# Side-chain edits in a nanobody designed against an AlpA family regulator

The target was an AlpA family transcriptional regulator from Micromonosporaceae, possibly a single domain of it.

Target sequence: MGLASAGMNNVVLVGAAEIRSWLRVSRQRAYQLISRDDFPEPYQVLRMGKVWDLAEVERWMRVHRPNDAGRVKP

Starting nanobody, numbered sequentially along the chain: DVQLQESGGGLVQAGGSLRLSCAASGSTSNVYSMGWWRQAPGKEREFVARIPDPDRTLLADSVKGRFTISIDSAENTLALQMNRLKPEDTAVYYCFAAGIRTYWGQGTQVTVSS

Co-folded model of the target and the binder:
């Protein structure tokens, strides 16, 4: 249901731990980045936390963290 | 499920104004935040504005002072008032509603001519 990925009928979901591992930053720094107003809207909010569409996170990383974007994987 | 329908887009001269509306229907009781993103031709989508809770609004730096976001709880309608429009504001504007899941409208085109 992300704008770009909804047309593919499949969504790969990722959480903060996956995003942190790709960014190679502390837990605190990862939360700061995820909390920015220009970070993608979550796909869904679960009891365990927010989850995002992988495609949306990759797009964000290409713009804001291009040196880390190559590590984004399902 | 929540259904979102944007309206109010169109062609306007630079310096002009438009008011976008986003009507929400369906299971809206769990929606806690609504807002707007936009995508210009050949560019990545970008954040425009959000109401993260009833007492606050957040606007992207590029639109602060020109755009205002509001919600009409009586009509269950989100509005984006866009003033002093610039050609750089040309984009498809997408409404979202965040609850258990995030729902998106299909977008409304805004074209600002110089």
């Amino acid at each position: 249901m992300g704008l770009a990925s909804a047309g593919m009928n499949n969504v790969v979901l990722v959480g903060a731990a996956e995003i942190r591992s790709w960014l190679r930053v502390s837990r605190q720094r990862a939360y700061q980045l995820i909390s920015r107003d220009d970070f993608p809207e979550p796909y869904q909010v679960l009891r365990m936390g927010k989850v995002w569409d992988l495609a949306e996170v990759e797009r964000w990383m290409r713009v804001h963290r291009p040196n880390d974007a190559g590590r984004v994987k399902p | 499920d929540v259904q979102l329908q944007e309206s109010g887009g169109g062609l306007v001269q630079a310096g002009g104004s438009l008011r976008l509306s986003c009507a929400a229907s369906g299971s809206t009781s769990n929606v806690y935040s609504m807002g707007w993103w936009r995508q210009a031709p050949g560019k990545e989508r970008e954040f425009v504005a959000r109401i993260p809770d009833p007492d606050r609004t957040l606007l992207a730096d590029s639109v602060k002072g020109r755009f205002t976001i509001s919600i009409d709880s009586a009509e269950n309608t989100l509005a984006l008032q866009m003033n002093r429009l610039k050609p750089e504001d040309t984009a498809v504007y997408y409404c979202f509603a965040a609850g258990i899941r995030t729902y998106w409208g299909q977008g409304t085109q805004v074209t600002v001519s110089s």

All structures and changes in binding described here were computed, and none was measured.

## Step 1. F96S/T102G

F96S/T102G likely disfavored complex formation, and the starting design remained the parent sequence. The edits removed an aromatic ring and a small branched side chain from the binder's CDR3 loop. Neither sequence could be placed reliably on the target, so no contacts were available to explain the difference.

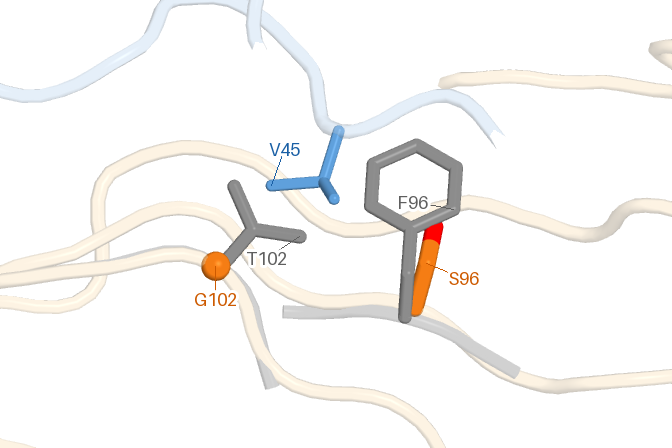
T102G/F96S near target Val45, with the old binder laid onto the new pose; old side chains are gray, new ones orange and target residues blue. Here and below, any dashes link polar atoms that lie close in one sampled model; the text counts only contacts that most of the models share.

## Step 2. Y32D/A98R/T102L

Benchmarked against the parent sequence, Y32D/A98R/T102L ranked far higher for predicted binding and replaced it. A defined pose now emerged. In CDR3, Arg98 lay against target Pro42, Gln44 and Val45, while Leu102 packed against target Glu41 and Tyr43 and formed a backbone-to-backbone hydrogen bond with Tyr43. Asp32, in CDR1, made no stable contact. The longer CDR3 side chains plausibly anchored the loop along the target's strand, although no edit could be credited alone.

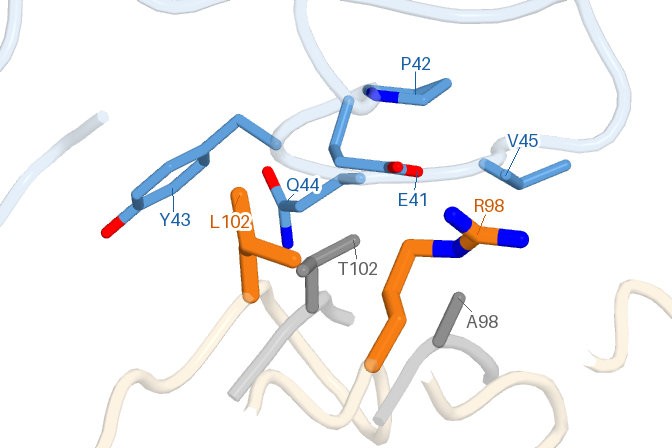
T102L/A98R with target residues Glu41 to Val45.

## Step 3. I100S/R101L

For I100S/R101L, the computed outcome was far worse, and the parent sequence was kept. In its CDR3, the backbone of Ile100 had hydrogen-bonded to target Gln44, and Arg101 had hydrogen-bonded to target Tyr43 while resting against Tyr43 and Gln44. The variant had no reliable pose. A leucine side chain cannot form hydrogen bonds, which may have mattered, but the loss of isoleucine's bulk could not be excluded here.

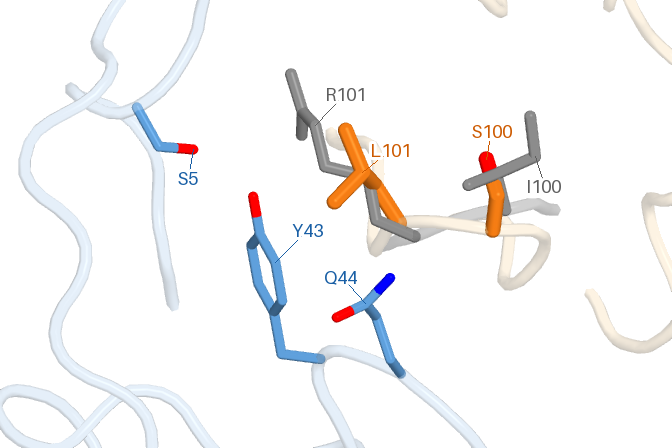
R101L/I100S laid onto the earlier pose, with target Ser5, Tyr43 and Gln44.

## Step 4. L58I/Y103D

Judged against the parent sequence, L58I/Y103D had a firmer predicted hold on the target, and both edits were carried forward. In CDR2, Leu58 had only grazed target Asp37, whereas Ile58 packed against it, perhaps because isoleucine branches closer to the backbone. CDR3 position 103 made no lasting contact as either tyrosine or aspartate. Binder Arg98 also gained a hydrogen bond to the backbone of target Pro42, so the benefit may have been partly indirect.

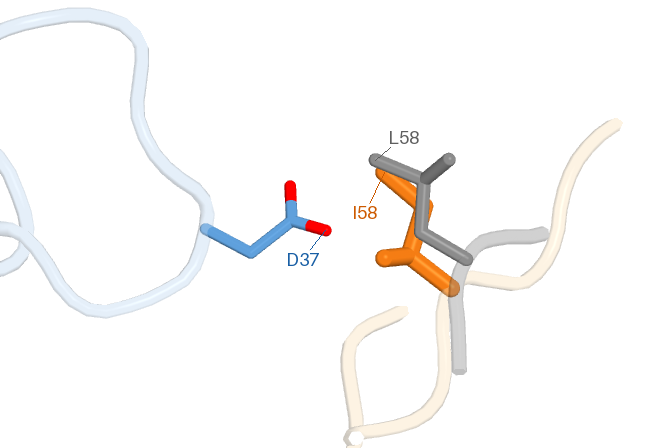
L58I beside target Asp37.

## Step 5. R50Y/R98A

R50Y/R98A likely disfavored complex formation strongly and was discarded. Arg50, in CDR2, had formed salt bridges with target Asp37 and Glu41 and a hydrogen bond to the Asp37 backbone. Arg98 had engaged target Pro42, Gln44 and Val45. Tyrosine lacks the positive charge that complements those acidic residues, and alanine lacks arginine's reach. Either deficit could explain why no dependable pose remained.

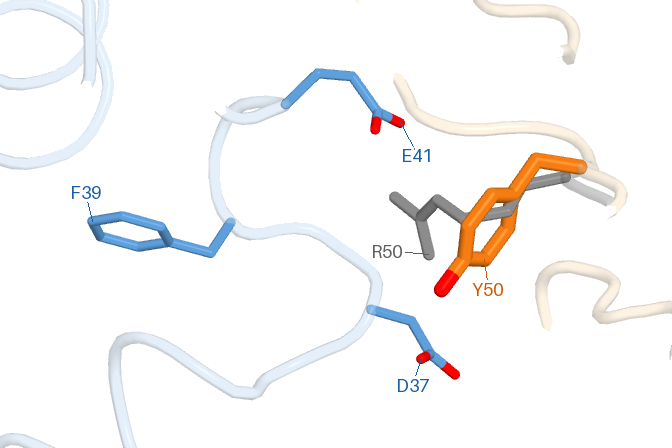
R50Y laid onto the earlier pose, with target Asp37, Phe39 and Glu41.

## Step 6. I58V/R98E

The I58V/R98E variant ranked far below the parent sequence for predicted binding and was not retained. Its position on the target was unresolved. Valine shortened the side chain that had met target Asp37. Glutamate could not donate Arg98's hydrogen bond to the target's Pro42 backbone, and it brought negative charge to an already acidic region. The charge reversal was chemically the larger change, but it was not tested separately.

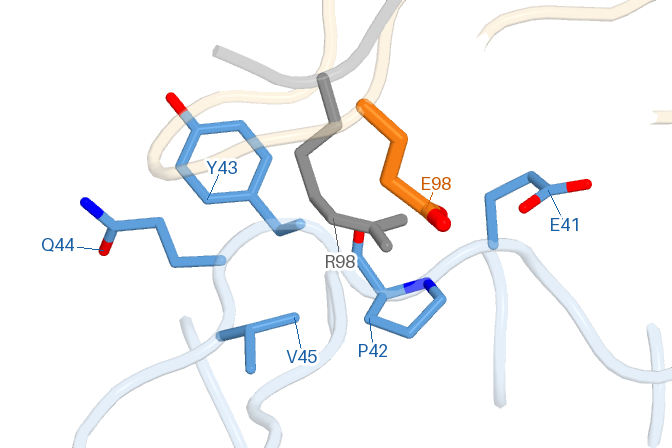
R98E laid onto the earlier pose, with target residues Glu41 to Val45.

## Step 7. S33A/I100S

With S33A/I100S, modelled binding was better, and the variant became the parent sequence. CDR1 position 33 had no persistent contact before or after. Ser100 kept the backbone hydrogen bond to target Gln44 that Ile100 had made, while binder framework residue Glu44 stopped packing against target Arg59. These contacts did not explain the gain. Serine was evidently acceptable at position 100, however, which pointed to R101L as the likelier cause of the loss in step 3.

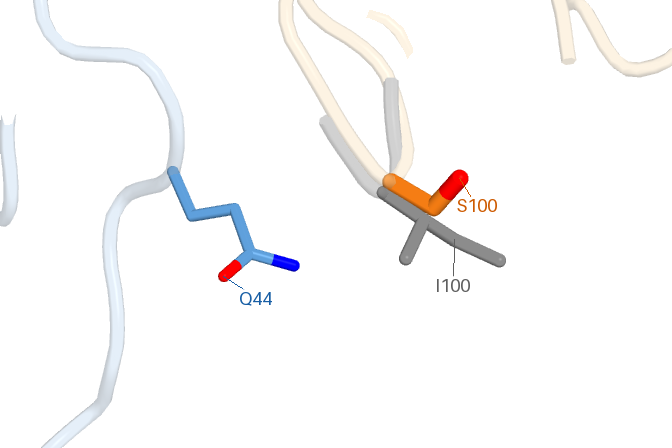
I100S beside target Gln44.

## Step 8. P54D/S100P

P54D/S100P had a much looser predicted hold than the parent sequence and was rejected. CDR2 position 54 made no stable contact in either form. Pro100 lost the hydrogen bond to target Gln44 and merely brushed Gln44 and Val45. Binder Arg98 gave up its bond to target Pro42 and its packing on Gln44, gaining a salt bridge with target Glu41. Binder Glu44 traded its salt bridge with target Arg59 for packing. Proline's rigid ring may have disturbed CDR3, though P54D could also have contributed.

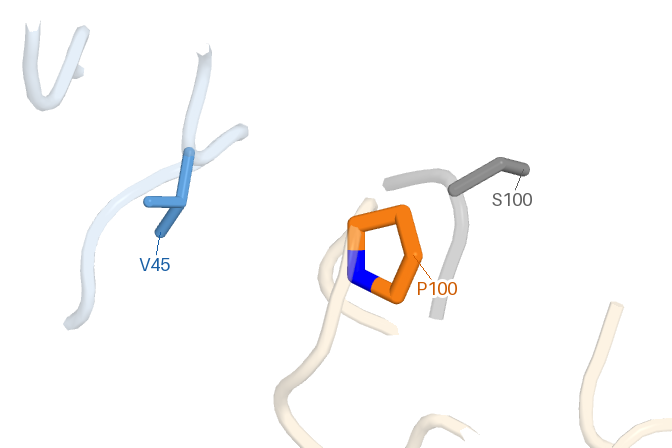
S100P near target Val45.

## Step 9. R101L/L102A

R101L/L102A likely made complex formation much less favorable, leaving the parent sequence in place. Arg101 had packed against target Met8 and Tyr43, whereas Leu101 met Tyr43 and Gln44. Ala102 preserved the backbone bond to Tyr43 but lost leucine's packing against target Glu41 and Tyr43, suggesting that this bond alone was insufficient.

The changes spread further. Binder Arg98 exchanged its bond to target Pro42 for a salt bridge with Glu41 and approached the like-charged target Lys50. In the binder framework, Arg45 ceased packing against target Leu3 and Arg59, while Glu44 regained packing against Arg59.

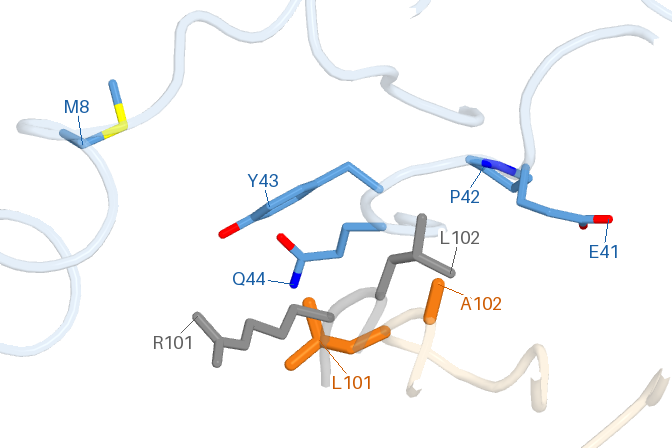
L102A/R101L with target Met8 and Glu41 to Gln44.

## Step 10. D32Y/R101H

Benchmarked against the parent sequence, D32Y/R101H ranked far lower for predicted binding and was dropped. Asp32 had only skimmed target Val45, and Arg101 had rested on target Met8 and Tyr43. The variant yielded no credible pose. Histidine, like leucine, is shorter than arginine and may have been unable to span the same surface, although restoring the bulky binder Tyr32 might also have interfered.

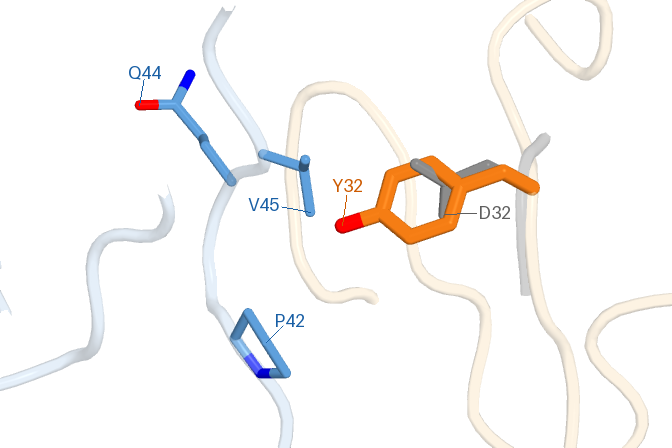
D32Y laid onto the earlier pose, with target Pro42, Gln44 and Val45.

## Step 11. T57I/S100P

The computed result for T57I/S100P was far worse, so the parent sequence stood. CDR2 position 57 had no steady contact with either side chain. This time Pro100 retained the backbone hydrogen bond to target Gln44, so loss of that bond could not be a general explanation for the proline variants. As in step 8, binder Arg98 lost its bond to target Pro42 and its packing against Gln44, consistent with a shift in the loop.

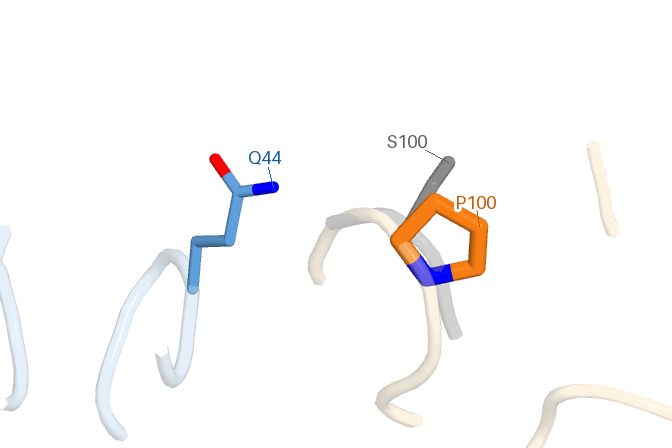
S100P beside target Gln44.

## Step 12. N30D/D53S/G99L

The predicted hold of N30D/D53S/G99L was neither appreciably firmer nor looser than that of the parent sequence, which was kept. The edits lay in CDR1, CDR2 and CDR3, respectively, and none of the positions engaged the target consistently before or after. The salt bridge between binder Glu44 and target Arg59 disappeared without an evident net cost, suggesting that it was not essential.

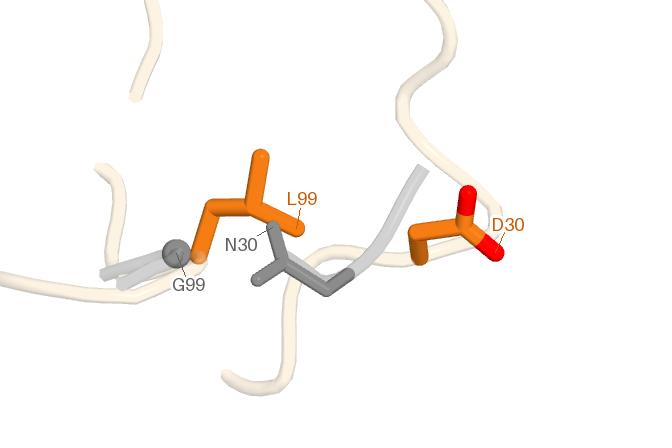
N30D/G99L, with no target residue close enough to be drawn.

## Step 13. V31F/D53S/S100P

V31F/D53S/S100P likely left complex formation essentially unaffected and was not adopted. Neither CDR1 position 31 nor position 53 made stable contact in either sequence. Pro100 replaced the hydrogen bond to target Gln44 with glancing contact with Tyr43 and Gln44, while binder Arg101 gained packing against Gln44. Unlike in the earlier proline variants, binder Arg98 kept its contacts, which may have helped accommodate the proline.

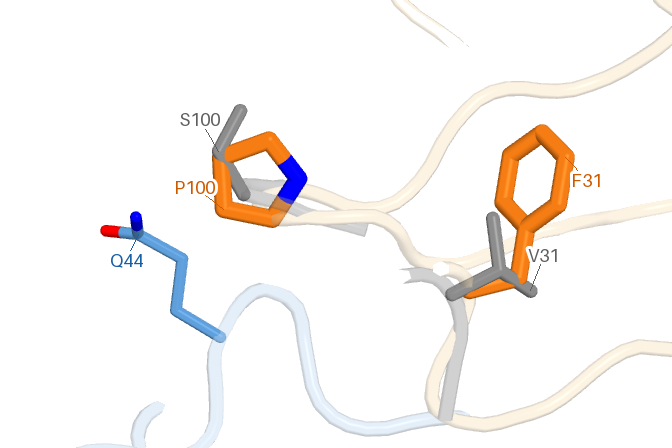
S100P/V31F with target Gln44.

## Step 14. D53S/S100P

D53S/S100P ranked far lower than the parent sequence for predicted binding and was set aside. Ser53 again made no lasting contact, Pro100 kept the backbone bond to target Gln44, and binder Arg98 added a salt bridge with target Glu41. These contacts did not account for the decline. The variant differed from that of step 13 only in lacking V31F, so binder Phe31 appeared to compensate in this background, perhaps through loop conformation.

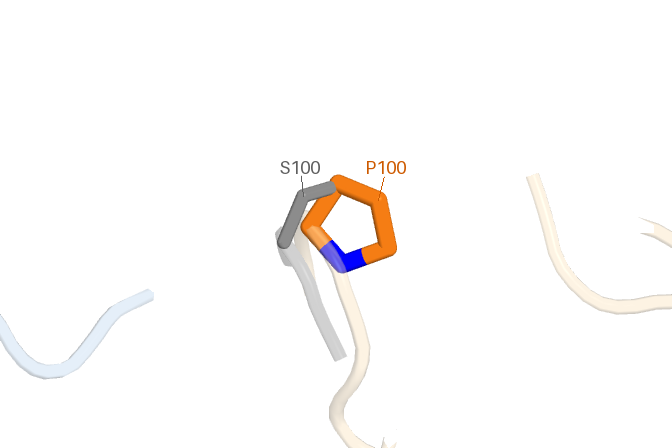
S100P, with no target residue near enough to be shown.

## Step 15. F96L/R98N

For F96L/R98N, predicted binding was far worse, and the parent sequence was retained. Phe96 had packed against target Glu41, and Arg98 had bonded to the target's Pro42 backbone while lying along Pro42, Gln44 and Val45. No reliable pose survived. Leucine lacks the flat aromatic face, and asparagine, although a hydrogen-bond donor, is short and uncharged. Like alanine and glutamate, it may have been a poor substitute for a long, positive side chain.

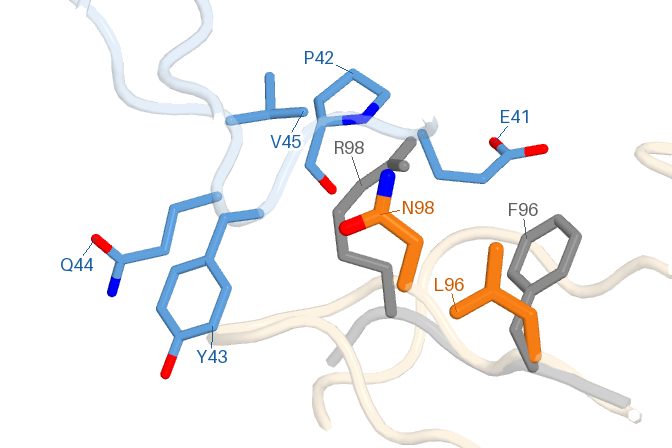
R98N/F96L laid onto the earlier pose, with target residues Glu41 to Val45.

## Step 16. R50Y/S100D

Judged against the parent sequence, R50Y/S100D had a far looser predicted hold and was discarded. The variant could not be placed with confidence. Tyrosine again removed the charge with which Arg50 had bridged target Asp37 and Glu41, this time with binder Arg98 intact. Aspartate added negative charge where the Ser100 backbone had bonded to target Gln44, so the loss could not be assigned to position 50 alone.

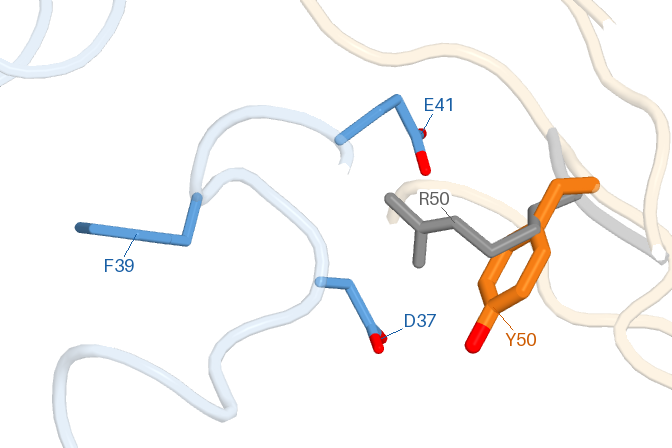
R50Y laid onto the earlier pose, near target Asp37, Phe39 and Glu41.

## Step 17. R50N/I58Y

R50N/I58Y likely disfavored complex formation by a wide margin and was rejected. Both Arg50 and Ile58 had contacted target Asp37, and the variant had no well-defined pose. Asparagine could not reproduce the salt bridges to target Asp37 and Glu41, and tyrosine may have been too large for isoleucine's place. Both a small and a large neutral residue at position 50 had thus accompanied a large loss, suggesting that charge mattered.

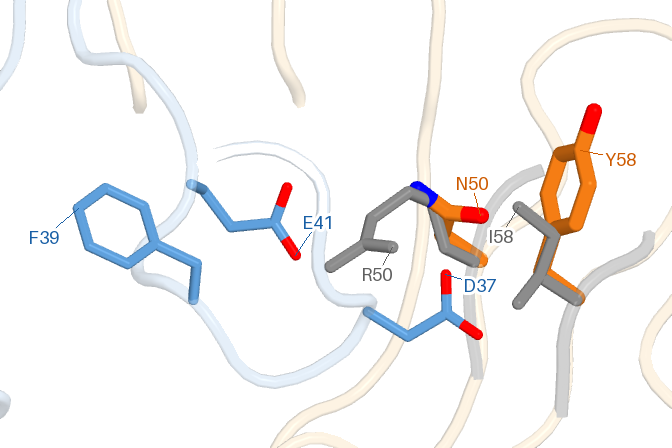
R50N/I58Y laid onto the earlier pose, with target Asp37, Phe39 and Glu41.

## The final design and the preferences of the target

The best design was that of step 7, carrying Y32D/S33A/L58I/A98R/I100S/T102L/Y103D. Its predicted binding was far better than that of the start, and its interface was modelled with moderate confidence.

Final sequence: DVQLQESGGGLVQAGGSLRLSCAASGSTSNVDAMGWWRQAPGKEREFVARIPDPDRTILADSVKGRFTISIDSAENTLALQMNRLKPEDTAVYYCFARGSRLDWGQGTQVTVSS

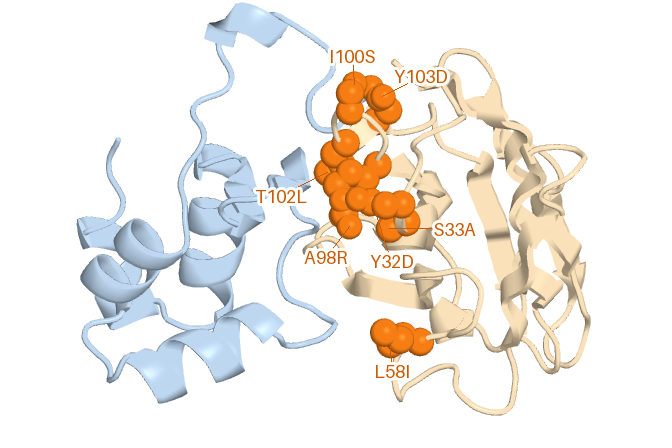
The whole final complex, with the target pale blue, the binder pale orange and side chains that differ from the start as orange spheres.

The binder's framework supplied much of the modelled interface, although it was never edited. Its Trp37 covered target Asp38 to Glu41 and hydrogen-bonded to Glu41, its Phe47 met target Asp37, and its Trp104 met target Leu3. Binder Glu44 and Arg45 formed salt bridges with target Arg59 and Glu56, respectively, although Arg45 also lay close to the like-charged Arg59.

Because edits always came in groups, preferences at single positions remained inferences. At the target's acidic loop, the predictions favored a positive binder Arg50 facing Asp37 and Glu41, flanked by a branched Ile58 and an aromatic Phe96. Along target Pro42 to Val45, they favored long arginines at binder positions 98 and 101, and a hydrophobic Leu102 that combined packing with a backbone bond to Tyr43. Position 100 bonded through its backbone and accepted a small serine. The predictions argued against neutralizing, shortening or reversing the charge of these arginines, against trimming Leu102, and against proline at position 100, which was tolerated only alongside binder Phe31.